# Shaping a minibinder against a peptidylprolyl isomerase

The target, a peptidylprolyl isomerase: MRLSSVSAAITLLLASVSALDKPLDIHIEHSTECSRKSARGDKVEVHYRGTLAADGSEFDASYNRGTPLSFHVGKGQVIKGWDEGLLDMCPGDKRRLTIQPEWGYGAKGMGPIPANSVLVFETELVGIAGVKRDEL

The starting minibinder, 68 residues long: QLIFPINWGSFTPEELLKMIKENGLDVELYIKALKIFAENEVESGGDPEDIKELYKYYKELKELYKKQ

The two are predicted to dock like this:
Amino acid sequence: MRLSSVSAAITLLLASVSALDKPLDIHIEHSTECSRKSARGDKVEVHYRGTLAADGSEFDASYNRGTPLSFHVGKGQVIKGWDEGLLDMCPGDKRRLTIQPEWGYGAKGMGPIPANSVLVFETELVGIAGVKRDEL
Amino acid sequence: QLIFPINWGSFTPEELLKMIKENGLDVELYIKALKIFAENEVESGGDPEDIKELYKYYKELKELYKKQ
């Protein structure tokens, strides 16, 4: 199969438009430099505060428990908006994730989260398992 | 009623219980949230086979928790 310059350009443009339609908005609040950023499969520790976009009400916060949430990012252990939104972070980085229902809890919701909820997460990458701070 | 961003469907009941407990999360609240989710699927006319699997999962998780 031959890829021409015109065909490749058209494919890239369409892919870019499709990527812009993703149900995830990432706002970088704090960014640092490090030699090792979070990647799919990493066991990460994340502090967060989750609110409903509709009224600003808080539905969860790791800060209230005093410990970050620990999980393997990019492996489907968390909602899709987190699996995609917490990649390429240095420990100490902070991001606000605005997640449409499609990458959150969908049209059905979950417990106190209503159907079709847009979610806002203030997140902080606390650490990556096996990665020391002085390797940053 | 706290809901954390965990995707319950990617875990067996045993794995989910372990992850919730390791993170110091309230297992009873999560079990309650899954029950409510299953009830909402019934009310909205969801796929009967998906609802059956959801209730099976819920019951297994609840039984494992009782044995702790």

The site includes a hydrophobic pocket lined by target Y48, L69, I79, W82 and F121, where binder P5 sits. Around it lie target D60 and R65, the G76–V78 loop, and a loop running from Y105 to I113. The binder lays its N-terminal loop across the site, with its first helix by target S70 and its second by target K108 and M110.

All structures and changes in binding here are computed predictions, not measurements.

## 1. F4P

What happens when proline replaces phenylalanine just before the pocket? F4P ranks better and becomes the parent sequence, on which further substitutions are made. Position 4 keeps its backbone hydrogen bond to target Y105 and loses the one to D60, consistent with proline having no amide hydrogen. A stiffer loop may more than repay that loss.

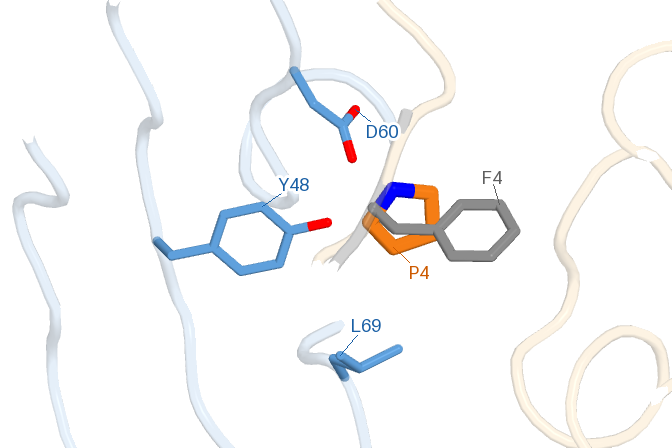
F4P near target Y48, D60 and L69, with the old side chain gray, the new one orange and target residues blue. In every panel, a dashed line is a polar contact in that particular model; the text counts only contacts that most of the models share.

## 2. G9A/L25Q

How do two loop substitutions, G9A/L25Q, fare? They rank far worse, and the binder cannot be placed reliably. In the parent sequence, L25 rests against target R65, while G9 makes no lasting contact. Lost packing or lost glycine flexibility could be responsible.

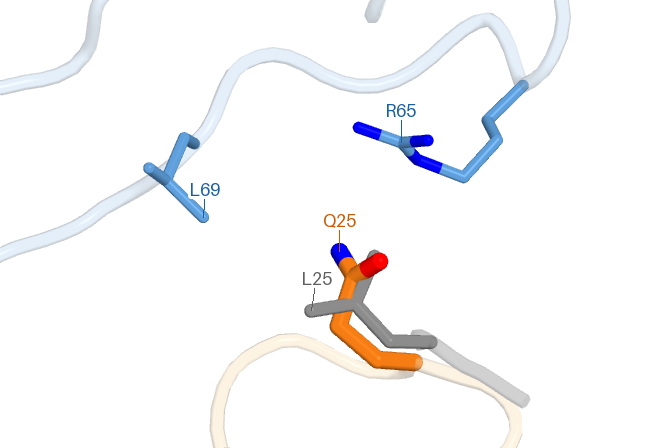
L25Q beside target R65 and L69.

## 3. F37E/E41L

What if F37E/E41L moves the negative charge one turn along the second helix? The modelled interaction gets stronger, and both substitutions are kept. Position 37 still touches target K108 and M110 but leaves G109. L41 lies against target K108 without the former salt bridge. Binder I36 gains contact with target G111, and I3 loses target Y105. Leucine may suit the lysine's hydrocarbon stem, though neither substitution is tested alone.

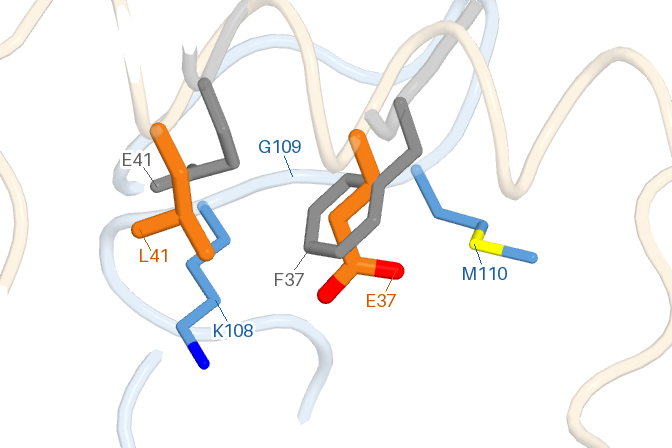
F37E/E41L with target K108, G109 and M110.

## 4. P5T/N7L/Y30S

Where does P5T/N7L/Y30S rank? Far lower, with no dependable binding arrangement. In the parent sequence, P5 fills the pocket and shares a backbone hydrogen bond with target I79, N7 bonds to the backbone of target G76 and Q77, and Y30 touches target M110. Threonine brings a hydroxyl to a greasy pocket and leucine lacks asparagine's amide, but any of the three could be at fault.

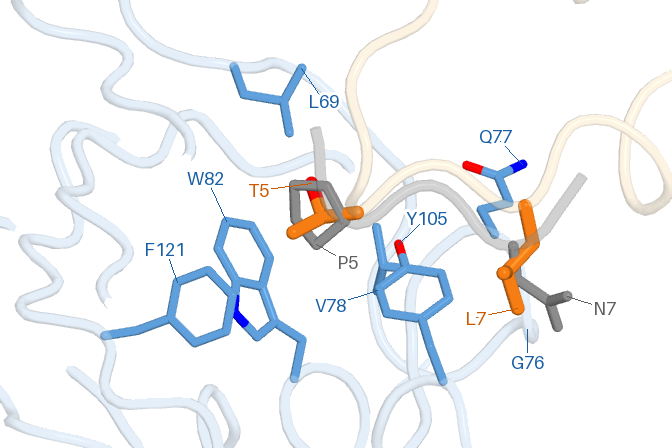
P5T/N7L among target residues including G76, Q77, W82 and F121.

## 5. L2A/P5R/L41A

What does L2A/P5R/L41A do? The modelled interaction gets much weaker, and the binder's placement is uncertain. The alanines shorten L2, which only grazes target F59, D60 and R65, and L41, which meets target K108. Arginine plausibly costs more, being long and charged where the pocket is nonpolar.

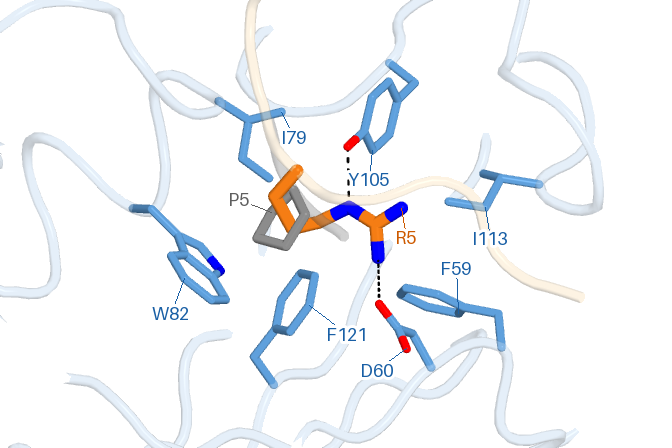
P5R with target residues including D60, I79, W82 and F121.

## 6. G46F

Does a large ring in place of a loop glycine matter? G46F ranks about the same, so the parent sequence stays. F46 reaches target A107 and K108, where glycine has no stable contact, and binder N40 gains a hydrogen bond to the backbone of target G111. Added contacts need not raise the rank.

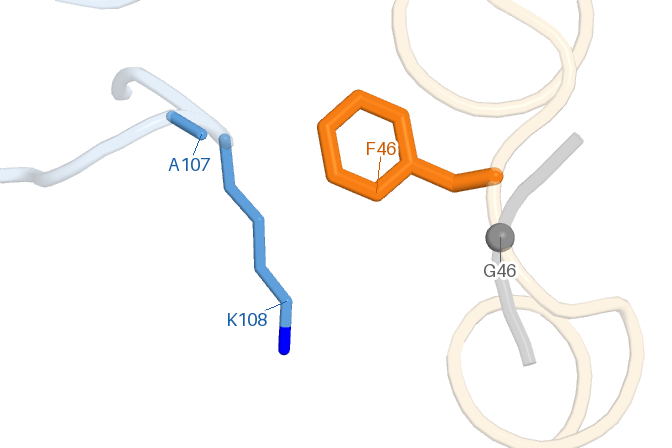
G46F beside target A107 and K108.

## 7. G24N/G46F

And if a second loop glycine changes too, in G24N/G46F? The rank is essentially unchanged, and neither is kept. Position 24 stays off the target, while F46 again meets target A107 and K108. Binder E37 and N40 bond to the backbone of target G111, but I3 loses target M110.

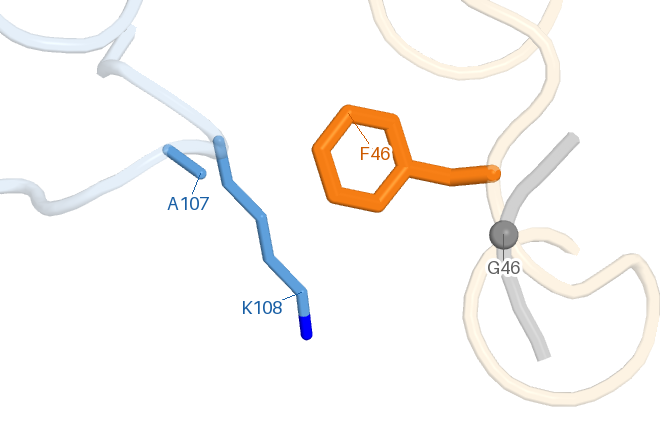
G46F in the double variant, with target A107 and K108.

## 8. P4G/L34I/L41F

How does the design respond to P4G/L34I/L41F? It ranks far worse. G4 regains the backbone bond to target D60, yet I34 loses target M110, F41 loses target K108, and binder I3 and I36 leave target I113 and G111. A floppier loop and poorer helix packing may both contribute.

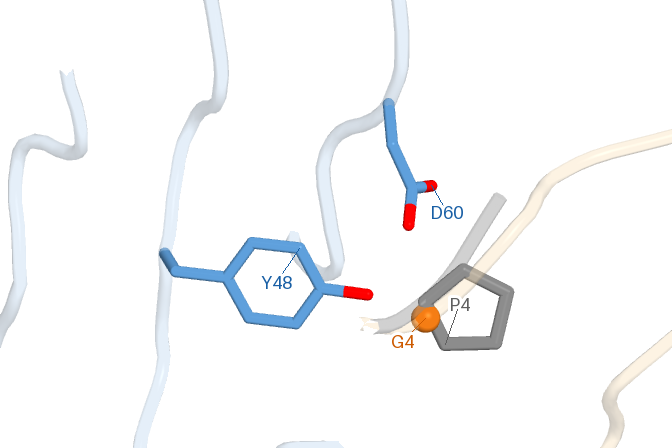
P4G near target Y48 and D60.

## 9. I36L

What comes of shifting a side-chain branch in the second helix with I36L? The modelled interaction holds about level, and the parent sequence stands. L36 touches target P112 as well as G111, and binder N40 bonds to the G111 backbone, without evident benefit.

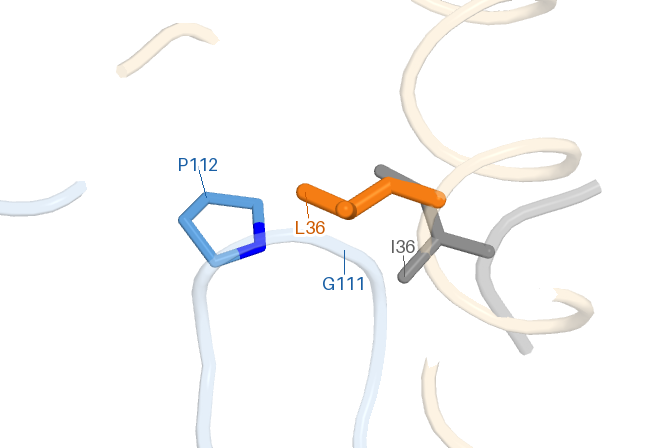
I36L next to target G111 and P112.

## 10. I3V/A33L/E37H

What about changing loop and helix together, with I3V/A33L/E37H? This ranks far higher and becomes the parent sequence. V3 keeps target P112 and I113, leaves M110 and gains a backbone hydrogen bond to D60. L33 packs against target M110, which alanine only brushes, and H37 retains target K108 and M110.

Elsewhere, binder Q1 bonds to the backbone of target F59 and I6 meets target L69, while Y30 and L34 leave target M110. Leucine may take over the packing around that methionine as the smaller valine lets the loop settle, but the credit belongs to the set.

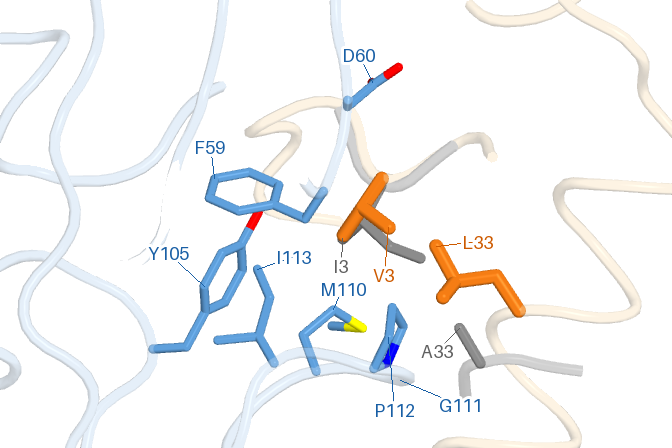
I3V/A33L with target residues including D60, M110, P112 and I113.

## 11. P5S/N23T/L41V

Which way does P5S/N23T/L41V move the rank? Far lower, and no trustworthy placement emerges. It alters three contact points: P5 in the pocket, N23 against target L69 and S70, and L41 against target K108. Small, polar serine probably replaces proline's ring poorly, though this round cannot separate the effects.

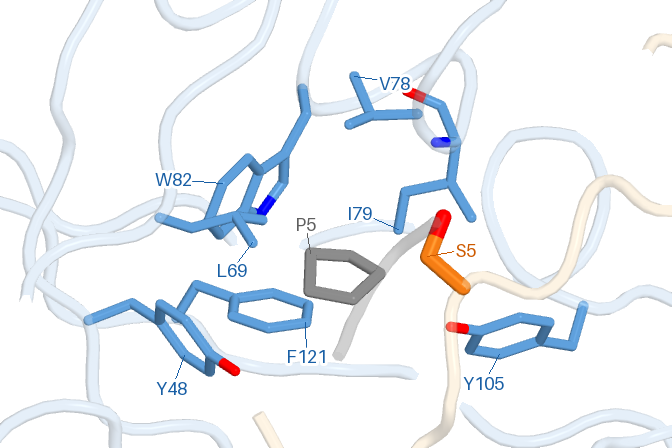
P5S laid onto the earlier design's pose, with target residues including Y48, W82 and F121.

## 12. L2Y/P5A/I6V

Suppose position 5 stays nonpolar, as in L2Y/P5A/I6V: what then? The variant ranks much worse, with its position on the target unresolved. In the parent sequence, L2 contacts target R65 and I6 contacts target L69. Alanine would leave part of the pocket empty, although the flanking substitutions may also matter.

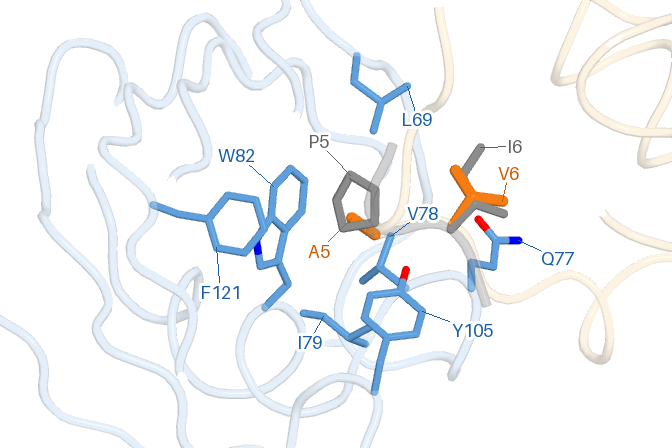
P5A/I6V with target residues including L69, I79 and W82.

## 13. L2P

What does another proline in the N-terminal loop bring? L2P leaves the rank about where it is and is not adopted. Position 2 moves from target R65 to D60. Binder V3 trades its backbone bond to target D60 for one to F59 and gains Y105 and M110, while Q1 loses its bond to target F59 and M19 leaves target F71. Gains and losses appear to cancel.

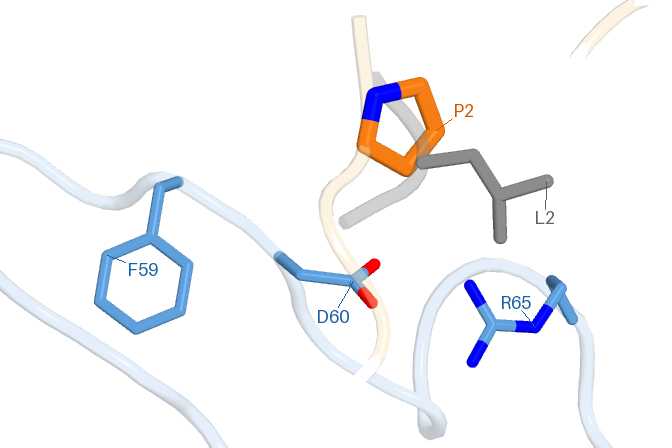
L2P near target F59, D60 and R65.

## 14. Q1W/L41D

How do a terminal tryptophan and a helix aspartate, Q1W/L41D, compare? The modelled interaction gets weaker. W1 still touches target P112 but loses the hydrogen bond to F59. D41 keeps contact with target K108 and adds a salt bridge. Such pairs often yield little when water competes for the charges, which may be why this one does not lift the design.

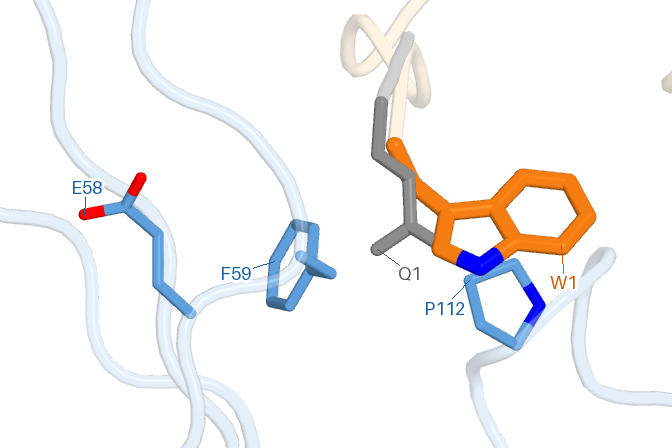
Q1W beside target E58, F59 and P112.

## 15. P5I/F11N/L41E

What follows from P5I/F11N/L41E? A far lower rank. I5 occupies the pocket, keeps the backbone bond to target I79 and adds contacts with V78 and Y105, but loses Y48 and L69. N11 still meets target Q77, whereas E41 loses target K108. Binder Q1 and V3 also give up their hydrogen bonds, suggesting a disturbance along the loop.

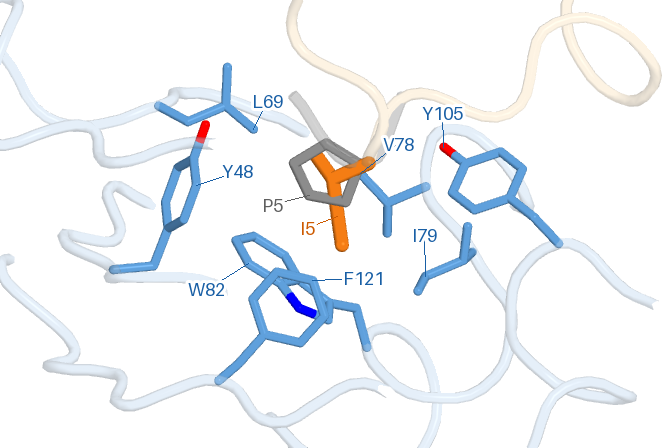
P5I in the triple variant, with target residues including Y48, L69 and V78.

## 16. P5M/N23D/L25F

Where does P5M/N23D/L25F land, with flexible methionine at the pocket? It ranks far worse, and the binder shifts. M5 reaches much of the lining but loses both packing and the backbone bond at target I79. D23 leaves target L69 and S70, and F25 leaves target R65. New contacts from binder N7 and W8 do not compensate.

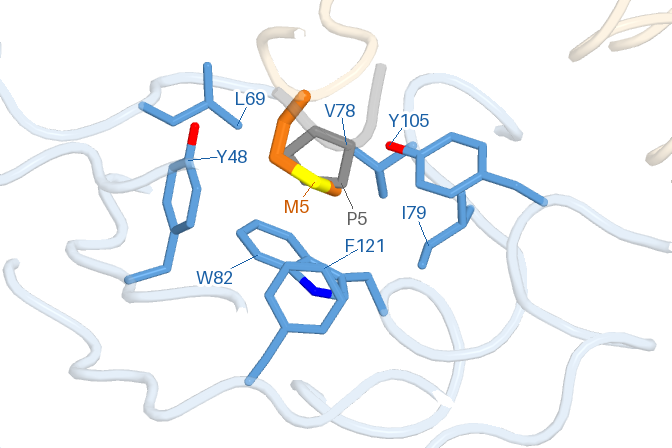
P5M among target residues including Y48, I79 and W82.

## 17. S10P/N23D

What is the effect of S10P/N23D, both outside the pocket? The modelled interaction becomes much weaker. The hydrogen bonds to the backbone of target G76 and S70 disappear, as does the packing at position 23, and binder Q1 loses its contacts. Serine and asparagine side chains can donate to backbone carbonyls, while proline and charged aspartate cannot, which plausibly explains the joint loss.

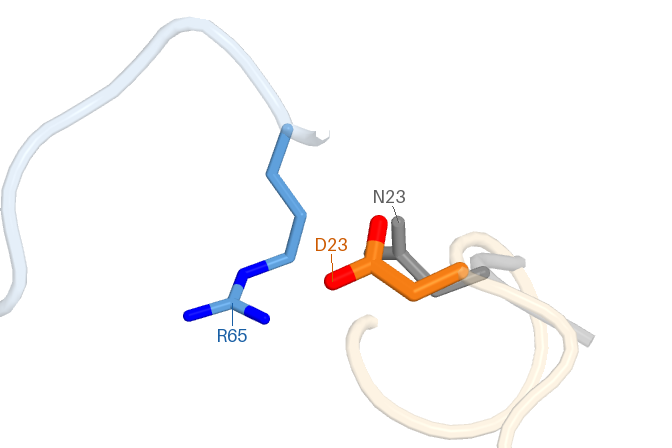
N23D near target R65, with the old binder laid onto the new pose.

## 18. P5I

What does P5I do on its own? It ranks far lower than the parent sequence. Isoleucine touches target V78, I79, W82 and F121 and makes a backbone bond to Y105, but loses Y48, L69 and the I79 backbone bond. Binder P4 gains packing, while Q1 and V3 lose their hydrogen bonds. With the substitution isolated, the likely lesson is that the pocket reads proline's ring and backbone geometry as well as its nonpolar character.

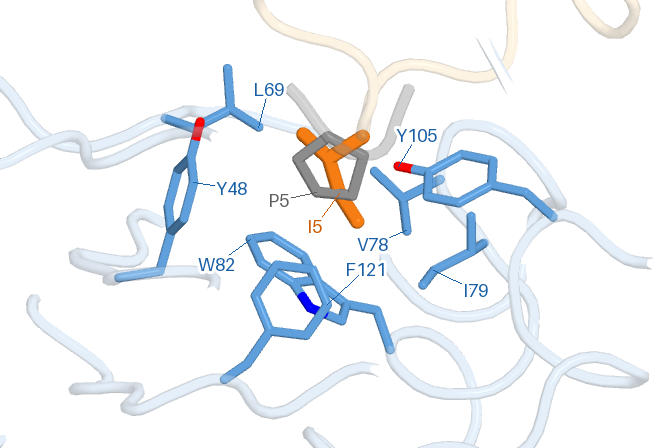
P5I alone, with target residues including Y48, L69, I79 and W82.

## What does this target want from a binder?

The best design comes from round 10: QLVPPINWGSFTPEELLKMIKENGLDVELYIKLLKIHAENLVESGGDPEDIKELYKYYKELKELYKKQ

It carries I3V/F4P/A33L/F37H/E41L, ranks far better than the start, and has a confidently predicted interface.

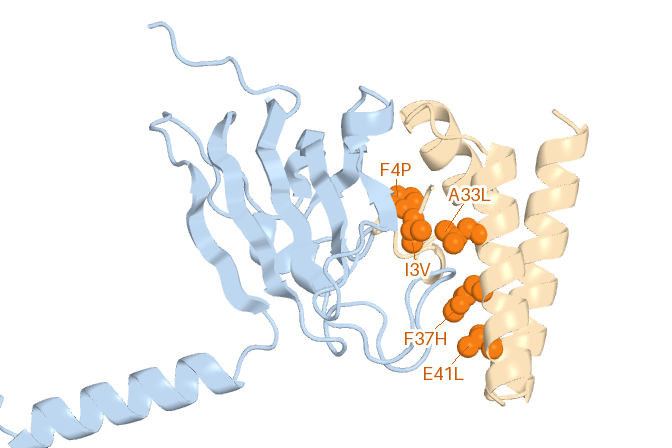
The final complex, with the target pale blue, the binder pale orange and side chains that differ from the start as orange spheres.

Above all, the predictions favor proline at binder position 5, seated in the pocket and bonded to the backbone of target I79. They also prefer proline to phenylalanine at position 4. Around this core, they favor neutral hydrogen-bond donors, with N7 and S10 facing target G76 and N23 facing target S70, although these positions change only in combinations.

Along the target's K108–I113 stretch, the favored set is a compact valine at 3, leucine at 33 against M110, histidine at 37, and leucine at 41 against K108, again supported as groups.

The predictions argue against replacing P5, even with another hydrophobic residue, and less directly against removing those donors or placing acids at 23 or 41. Extra peripheral contacts at 36 or 46 bring no clear predicted gain.